# Substitutions in a minibinder against ribosomal protein bL28

The target is large ribosomal subunit protein bL28 from Chelativorans sp.

Target sequence: MSRACELTGKAVMSGNNVSHANNKTRRRFLPNLCDVTLMSEALGQSYRLRVSANALRSVEHRGGLDAFLLKAKSNELSQRARLLKKQVAKKLTEQTEA

Starting binder sequence: MEEEIERLEREVEELIRRLEREIEKREKGRRLARLLIRIARRYLEDSKKERSEENMEDLRTAIRFMRKKLRILENQ

Predicted complex (target, then binder):
């Protein structure tokens, strides 16, 4: 379980034993996870994350990393994403931005 | 249940308008408030498409953040 979506914490289970995967050469990059760089506008930083395609679509559909983090429940997030969620929530409601 | 969702949606819409008015008075800090508004609008769209408990919780989350932000701005 060392490969998990860094946003949702969902593990990618390697139960698919493709017989000699190179004879077809499809799905070699594990289509469940993508390496992406996601910007947090609230935190002003970009984060390089390996995320599931579904999580990435949710991020894009919700309008960005910050929106995704705020919507997600903490128990549905990876430990790293939970820290980001707390920082984003704090940043959005702080008056110190000025 | 569904009456509560509609009530939450109307509150989100009103809070967005109030927050937009507050940030128009400011030169700084508009970016973060605009982000919050954009998030709230997305939650609103999702709720209108699906009347689910998850989307209702999203509306409550957006309301909480917008109320806190408004309170801070008004307390200013």
């Amino acid at each position: 379980m060392s490969r998990a979506c860094e946003l949702t914490g969902k593990a990618v289970m390697s139960g698919n034993n493709v017989s000699h995967a190179n004879n077809k050469t499809r799905r070699r990059f594990l289509p469940n996870l993508c390496d992406v760089t996601l910007m947090s506008e609230a935190l002003g930083q970009s984060y390089r994350l390996r995320v599931s395609a579904n999580a990435l679509r949710s991020v894009e559909h919700r309008g960005g990393l910050d929106a995704f983090l705020l919507k997600a429940k903490s128990n549905e997030l990876s430990q790293r994403a939970r820290l980001l969620k707390k920082q984003v929530a704090k940043k959005l409601t702080e008056q110190t931005e000025a | 249940m569904e009456e509560e969702i509609e009530r939450l949606e109307r509150e989100v819409e009103e809070l967005i308008r109030r927050l937009e008015r507050e940030i128009e008075k400011r030169e700084k800090g508009r970016r973060l408030a605009r982000l919050l508004i954009r998030i709230a609008r997305r939650y609103l769209e999702d709720s209108k498409k699906e009347r689910s408990e998850e989307n209702m919780e999203d509306l409550r989350t957006a309301i909480r953040f917008m109320r806190k932000k408004l309170r801070i701005l008004e307390n200013q």

All structures and binding changes described here are computed predictions, not laboratory measurements.

Step 1. R42I is flagged as probably neutral for predicted affinity. In helix 2 of the binder, Arg42 hydrogen-bonds to the backbone of target His61 and lies against target Arg62. Isoleucine cannot make that bond and only grazes target Arg62 and Gly63. Binder Glu54 gains a salt bridge with target Arg62, which may offset the loss. The starting design remains the template, the best design so far and the basis for the next step.

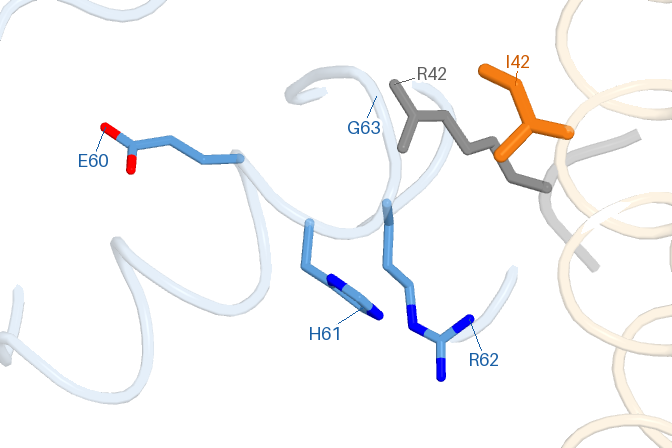
R42I is shown with target Glu60, His61, Arg62 and Gly63, with the old side chain in gray, the new one in orange and the target's residues in blue. Here and below, any dashes link polar atoms that lie close in one sampled model; a bond that most other predictions lack is treated as absent in the text.

Step 2. The G29R variant, set against the template, is predicted to be a far weaker binder and is dropped. Binder Gly29 sits in a loop and only brushes target Glu97. The variant cannot be placed reliably on the target, so its contacts offer no explanation. Glycine permits backbone angles that other residues resist, and the loop may need that freedom.

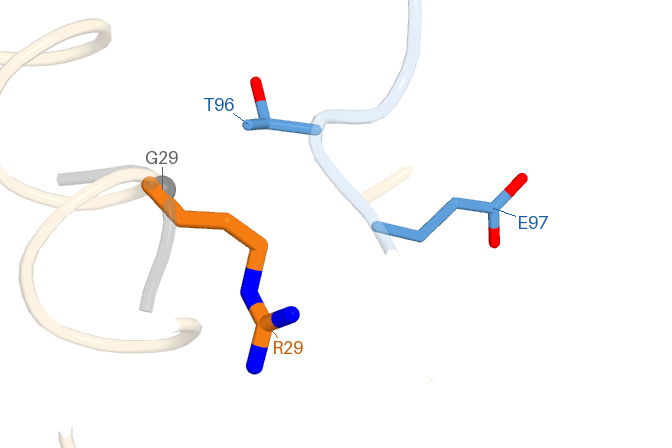
G29R is shown with target Thr96 and Glu97.

Step 3. Here E24A/E45R/F65L slightly lowers predicted binding, and the template stands. Binder positions 24 and 45 have no lasting contact with the target before or after. In helix 3, Phe65 spans target Leu70, Ala89 and Thr93, whereas the smaller leucine keeps only Leu70. Binder Ile39 also loses contact with target Ala67, and binder Arg42 its bond to target His61, although new polar contacts form elsewhere. Thinner packing may contribute, but the three substitutions are not tested separately.

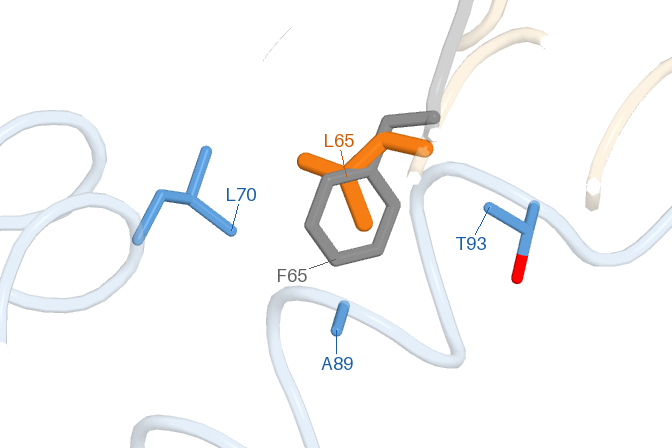
F65L is shown with target Leu70, Ala89 and Thr93.

Step 4. If the template is given I39V/E54Q/F65V, it is expected to bind less strongly, so the set is not kept. In the template, Ile39 of helix 2 rests on target Ala67 and Leu70, binder Phe65 shares that leucine, and binder Glu54 has no steady partner. The variant has no dependable bound model. Shrinking both hydrophobic side chains around target Leu70 plausibly leaves this patch poorly covered.

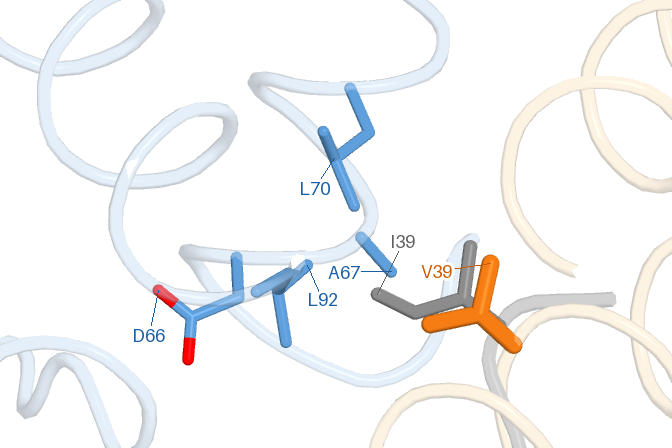
I39V is shown with target Asp66, Ala67, Leu70 and Leu92.

Step 5. Carrying T61V, the modelled complex appears about as stable as that of the template, which is retained. Binder Thr61, in helix 3, only skims target Leu70, and the similarly sized valine makes no persistent contact. Contacts appear elsewhere, including one between binder Arg31 and target Glu41, but replacing this hydroxyl with a methyl group brings no evident benefit.

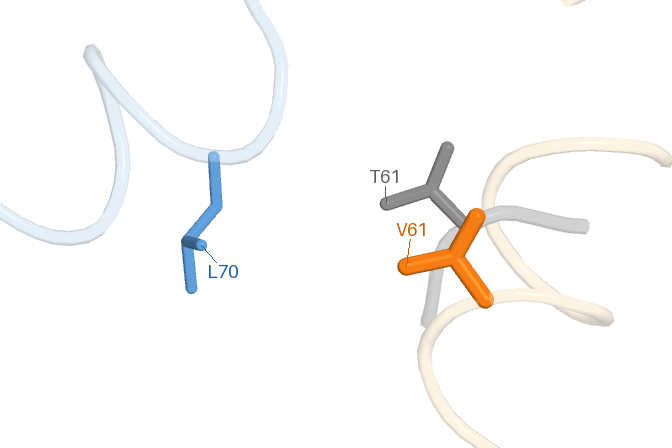
T61V is shown with target Leu70.

Step 6. I39L/R42Y/K68Y is flagged for a predicted loss of affinity and is set aside. The substitutions alter the branching of the side chain on target Ala67 and Leu70, remove the arginine that bonds to target His61, and put a ring where binder Lys68 meets target Thr93. No reliable bound arrangement emerges, so the loss cannot be traced to any one of them.

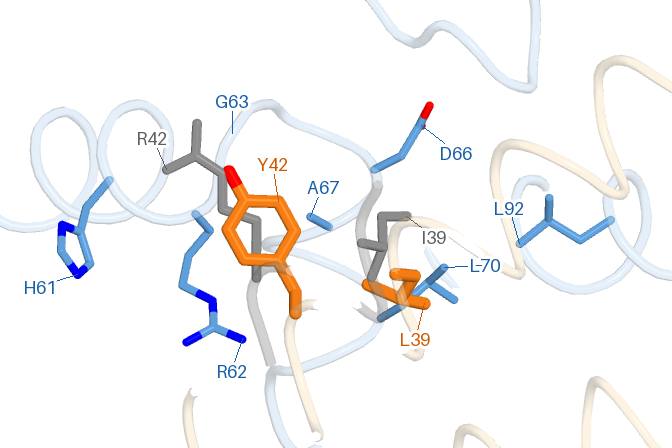
I39L and R42Y are shown with target His61, Arg62, Gly63, Asp66, Ala67, Leu70 and Leu92.

Step 7. The G29R/D58E variant is computed to be a far weaker binder than the template and is discarded. Binder Asp58, in helix 3, forms a salt bridge with target Lys71. Glutamate preserves the charge with a longer reach, but the model is too uncertain to show whether the bridge survives. G29R alone causes a large drop in step 2, so it could account for this result without any harm from D58E.

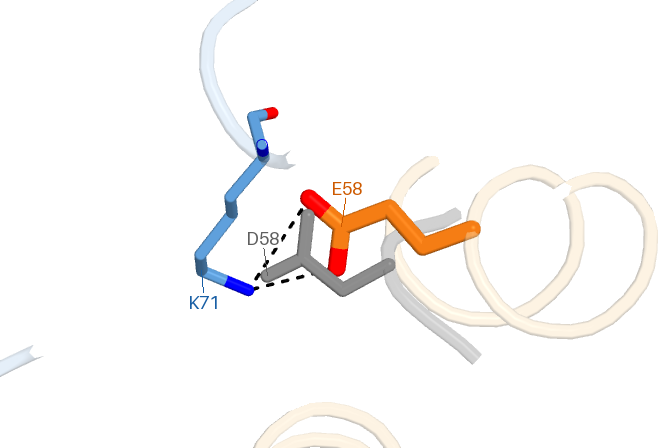
D58E is shown with target Lys71.

Step 8. Here I39V/R42Q/E54Y lowers predicted binding, leaving the template unchanged. Valine trims the side chain facing target Ala67 and Leu70, glutamine shortens and neutralizes the one reaching target His61, and tyrosine replaces an unpaired glutamate. The new contacts cannot be established. I39V is also present in step 4, which suggests that the full isoleucine matters, although neither step isolates it.

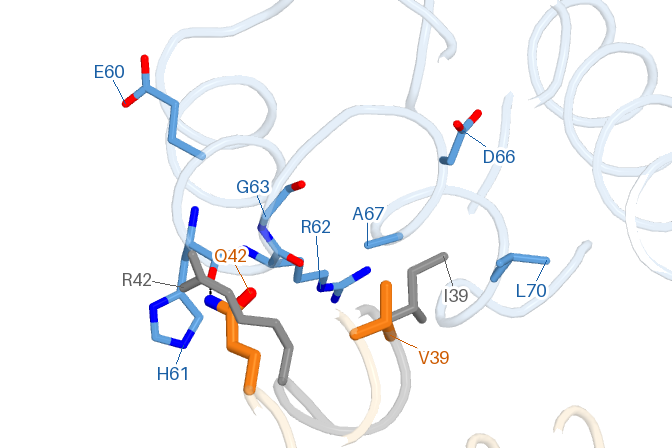
R42Q and I39V are shown with target Glu60, His61, Arg62, Gly63, Asp66, Ala67 and Leu70.

Step 9. If the template receives Y43Q/F65L, it is expected to bind about as strongly, and the pair is not adopted. Binder Tyr43, in helix 2, lies along target Lys71 and hydrogen-bonds to its backbone, while glutamine does neither. Binder Leu65 again holds only target Leu70. New contacts, including a salt bridge from binder Asp46 to target Arg62, may compensate. Neither aromatic ring seems indispensable in this setting.

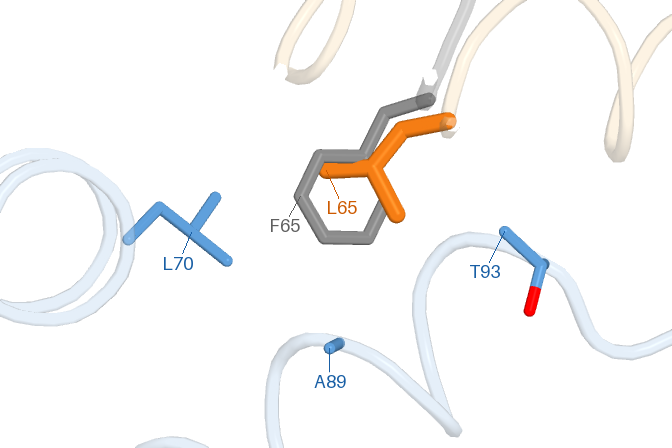
F65L is shown with target Leu70, Ala89 and Thr93.

Step 10. Carrying I39R, the complex is predicted to be less stable, and the template keeps its isoleucine. This substitution isolates binder position 39, replacing the compact hydrocarbon on target Ala67 and Leu70 with a long, charged side chain. The variant has no trustworthy placement, but crowding and the cost of burying a charge on a nonpolar patch are likely reasons for the loss.

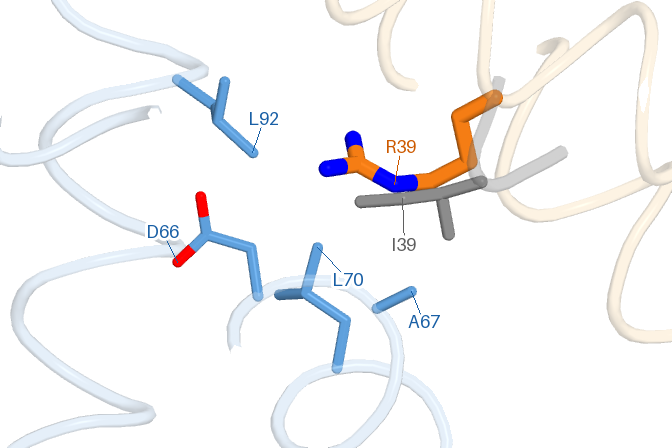
I39R is shown with target Asp66, Ala67, Leu70 and Leu92.

Step 11. Y43F/E57R/K68A is flagged for a predicted gain in affinity and becomes the template. Binder Phe43 gives up the tyrosine's hydrogen bond but stays against target Lys71, and binder Ala68 still meets target Thr93 despite its small size. In helix 3, Glu57 hardly reaches target Lys73, whereas Arg57 lies against it. That brings two positive charges close together, so charge pairing does not explain the gain. The added packing may outweigh the repulsion, but the credit belongs to the set as a whole.

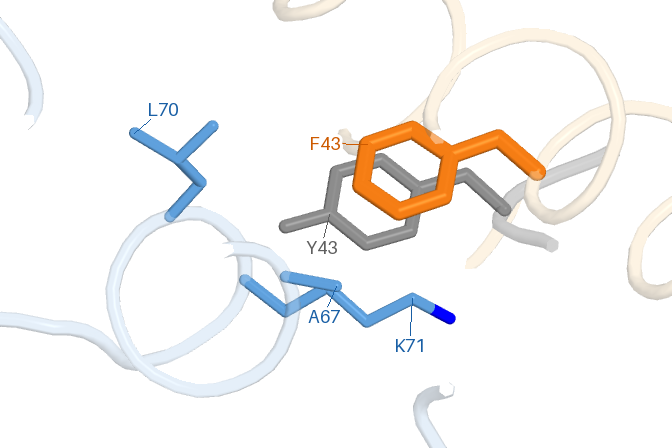
Y43F is shown with target Ala67, Leu70 and Lys71.

Step 12. The K28S/I39K/F43D variant, set against the new template, is predicted to be a far weaker binder and is dropped. Lys28, in the binder's loop, has only a glancing contact with target Glu97, while binder Ile39 and Phe43 sit against target Ala67 and Lys71, respectively. The variant yields no credible bound structure. Placing charges at both packing positions is a plausible cause, consistent with I39R in step 10.

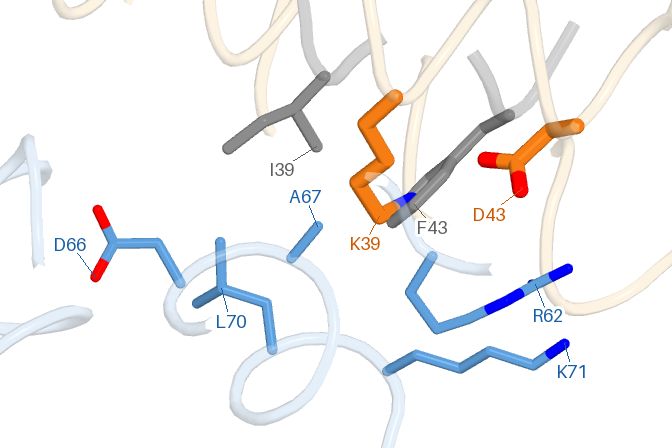
I39K and F43D are shown with target Arg62, Asp66, Ala67, Leu70 and Lys71.

Step 13. Here L35H/F65I raises predicted binding, and both substitutions enter the template. Binder Leu35, in helix 2, touches target Glu41 and Ala42. Histidine keeps those contacts and adds hydrogen bonds to target Glu41 and Asp66, offering their carboxylates a polar partner that leucine cannot. Binder Ile65 retains target Leu70 but gives up the phenylalanine's contacts with target Ala89, Leu92 and Thr93, while binder Leu36 picks up target Leu92. The new hydrogen bonds are an attractive explanation, though L35H is not tested alone.

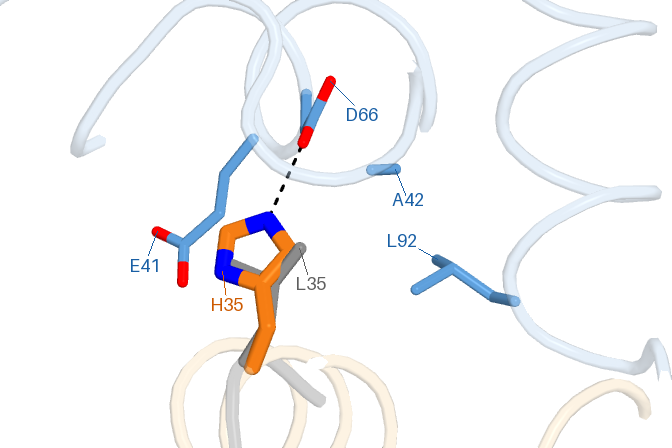
L35H is shown with target Glu41, Ala42, Asp66 and Leu92.

Step 14. If the template takes E54D/D58A/I72R, it is expected to bind slightly more strongly, and all three are carried forward. Near the end of helix 3, Ile72 rests on target Thr93, whereas Arg72 lies against target Gln95 and hydrogen-bonds to it through its own backbone. Binder Ala58 loses the salt bridge with target Lys71 but remains in contact, and binder Asn55 gains a hydrogen bond to that lysine. Binder Asp54 only grazes target Lys73. Binder Ile39 and Phe43 add contacts with target Ala67 and Leu70, respectively, which may help repay the lost bridge.

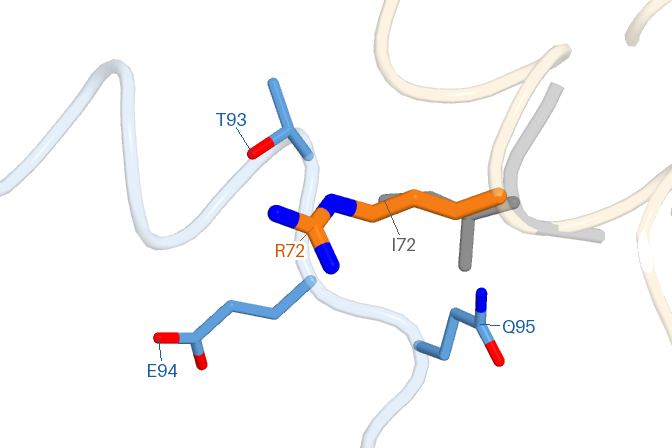
I72R is shown with target Thr93, Glu94 and Gln95.

Step 15. Carrying R31K/H35R/R42W, the modelled complex appears far less stable, and the template stands. Binder Arg31 forms a salt bridge with target Glu41, which Lys31 does not maintain. Binder Arg35 makes its own bridge to that glutamate but loses the histidine's hydrogen bond to target Asp66 and its packing there and on target Ala42. Binder Trp42 covers target Arg62 and Gly63 without bonding to the backbone of target His61. New salt bridges from binder Glu45 and Asp46 to target Arg62 do not rescue the variant, suggesting that close fit and well-placed hydrogen bonds matter more here than extra charge pairs.

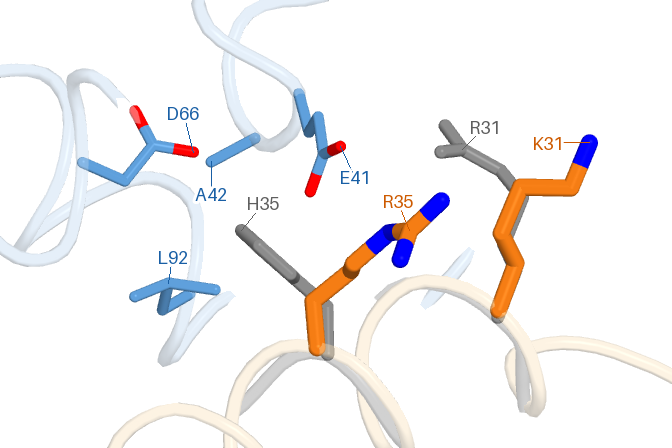
H35R and R31K are shown with target Glu41, Ala42, Asp66 and Leu92.

Step 16. K69V is flagged for a predicted gain in affinity and joins the template. Binder Lys69, in helix 3, touches target Thr93 and hydrogen-bonds to the backbone of target Glu94. Valine gives up that bond and settles against target Thr93 and Gln95. Binder Arg31 and Leu32 gain contacts with target Glu97, and binder Ile65 with target Leu92, while binder Thr61 and Ala68 lose their packing. The gain belongs to this single substitution, perhaps because a compact nonpolar side chain lets the target's C-terminal segment fit more closely.

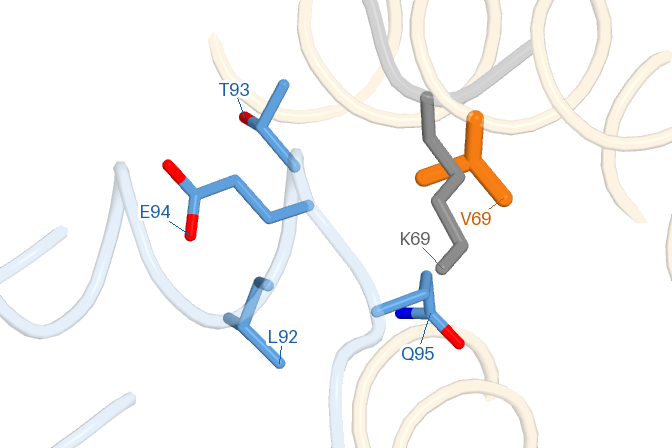
K69V is shown with target Leu92, Thr93, Glu94 and Gln95.

Step 17. The E27S/K49R/R71M variant is predicted to be about equivalent to the template and is not adopted. The binder positions lie in the loop, helix 2 and helix 3, respectively, and none engages the target steadily before or after, which fits the neutral result. Elsewhere, contacts with target Glu97 are lost, and others form with target Ala98 and Leu70.

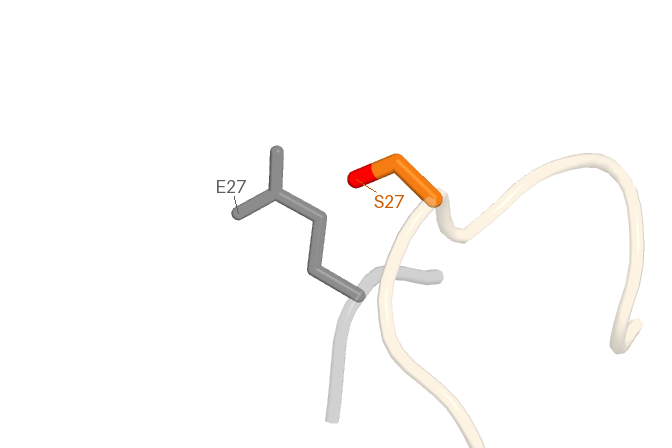
E27S is shown, with no target residue close enough to be drawn.

The best design overall is the template from step 16, which carries L35H/Y43F/E54D/E57R/D58A/F65I/K68A/K69V/I72R. It is predicted to bind far better than the starting design, and its interface is modelled with confidence.

Final binder sequence: MEEEIERLEREVEELIRRLEREIEKREKGRRLARHLIRIARRFLEDSKKERSEDNMRALRTAIRIMRAVLRRLENQ

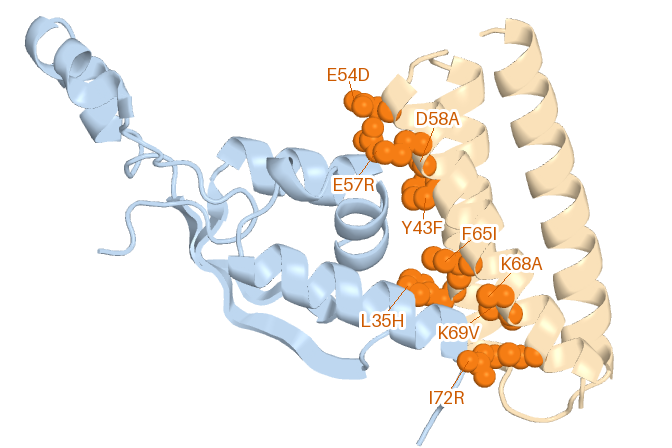
The whole final complex is shown with the target in pale blue, the binder in pale orange and the side chains that differ from the start as orange spheres.

Against this target, the predictions favor a nonpolar face on binder helices 2 and 3, edged with polar contacts. Binder Ile39, Phe43 and Ile65 gather around target Leu70, with Ile39 and Phe43 also covering target Ala67, and Ile65 joining Leu36 on target Leu92. Position 65 need not be aromatic. Binder Leu32 spans target Ala42 and the target's C-terminal segment, where valine is preferred to lysine at binder position 69.

At the edges, the favored design offers hydrogen-bond donors: binder His35 for target Glu41 and Asp66, binder Arg31 and Arg38 for target Glu97 and Glu41, and binder Arg42 for the backbone of target His61, although isoleucine is tolerated at position 42. Target Lys71 is met by packing from binder Phe43 and Ala58 and by polar contacts from binder Asp46, Asn55 and Arg57.

The predictions argue most directly against arginine in place of binder Gly29 or Ile39. Every variant that replaces Ile39 fares worse, although the other replacements come only in combination. The same caution applies to aspartate at binder position 43 and to R31K/H35R/R42W, which accompany large predicted losses that cannot be assigned to a single substitution.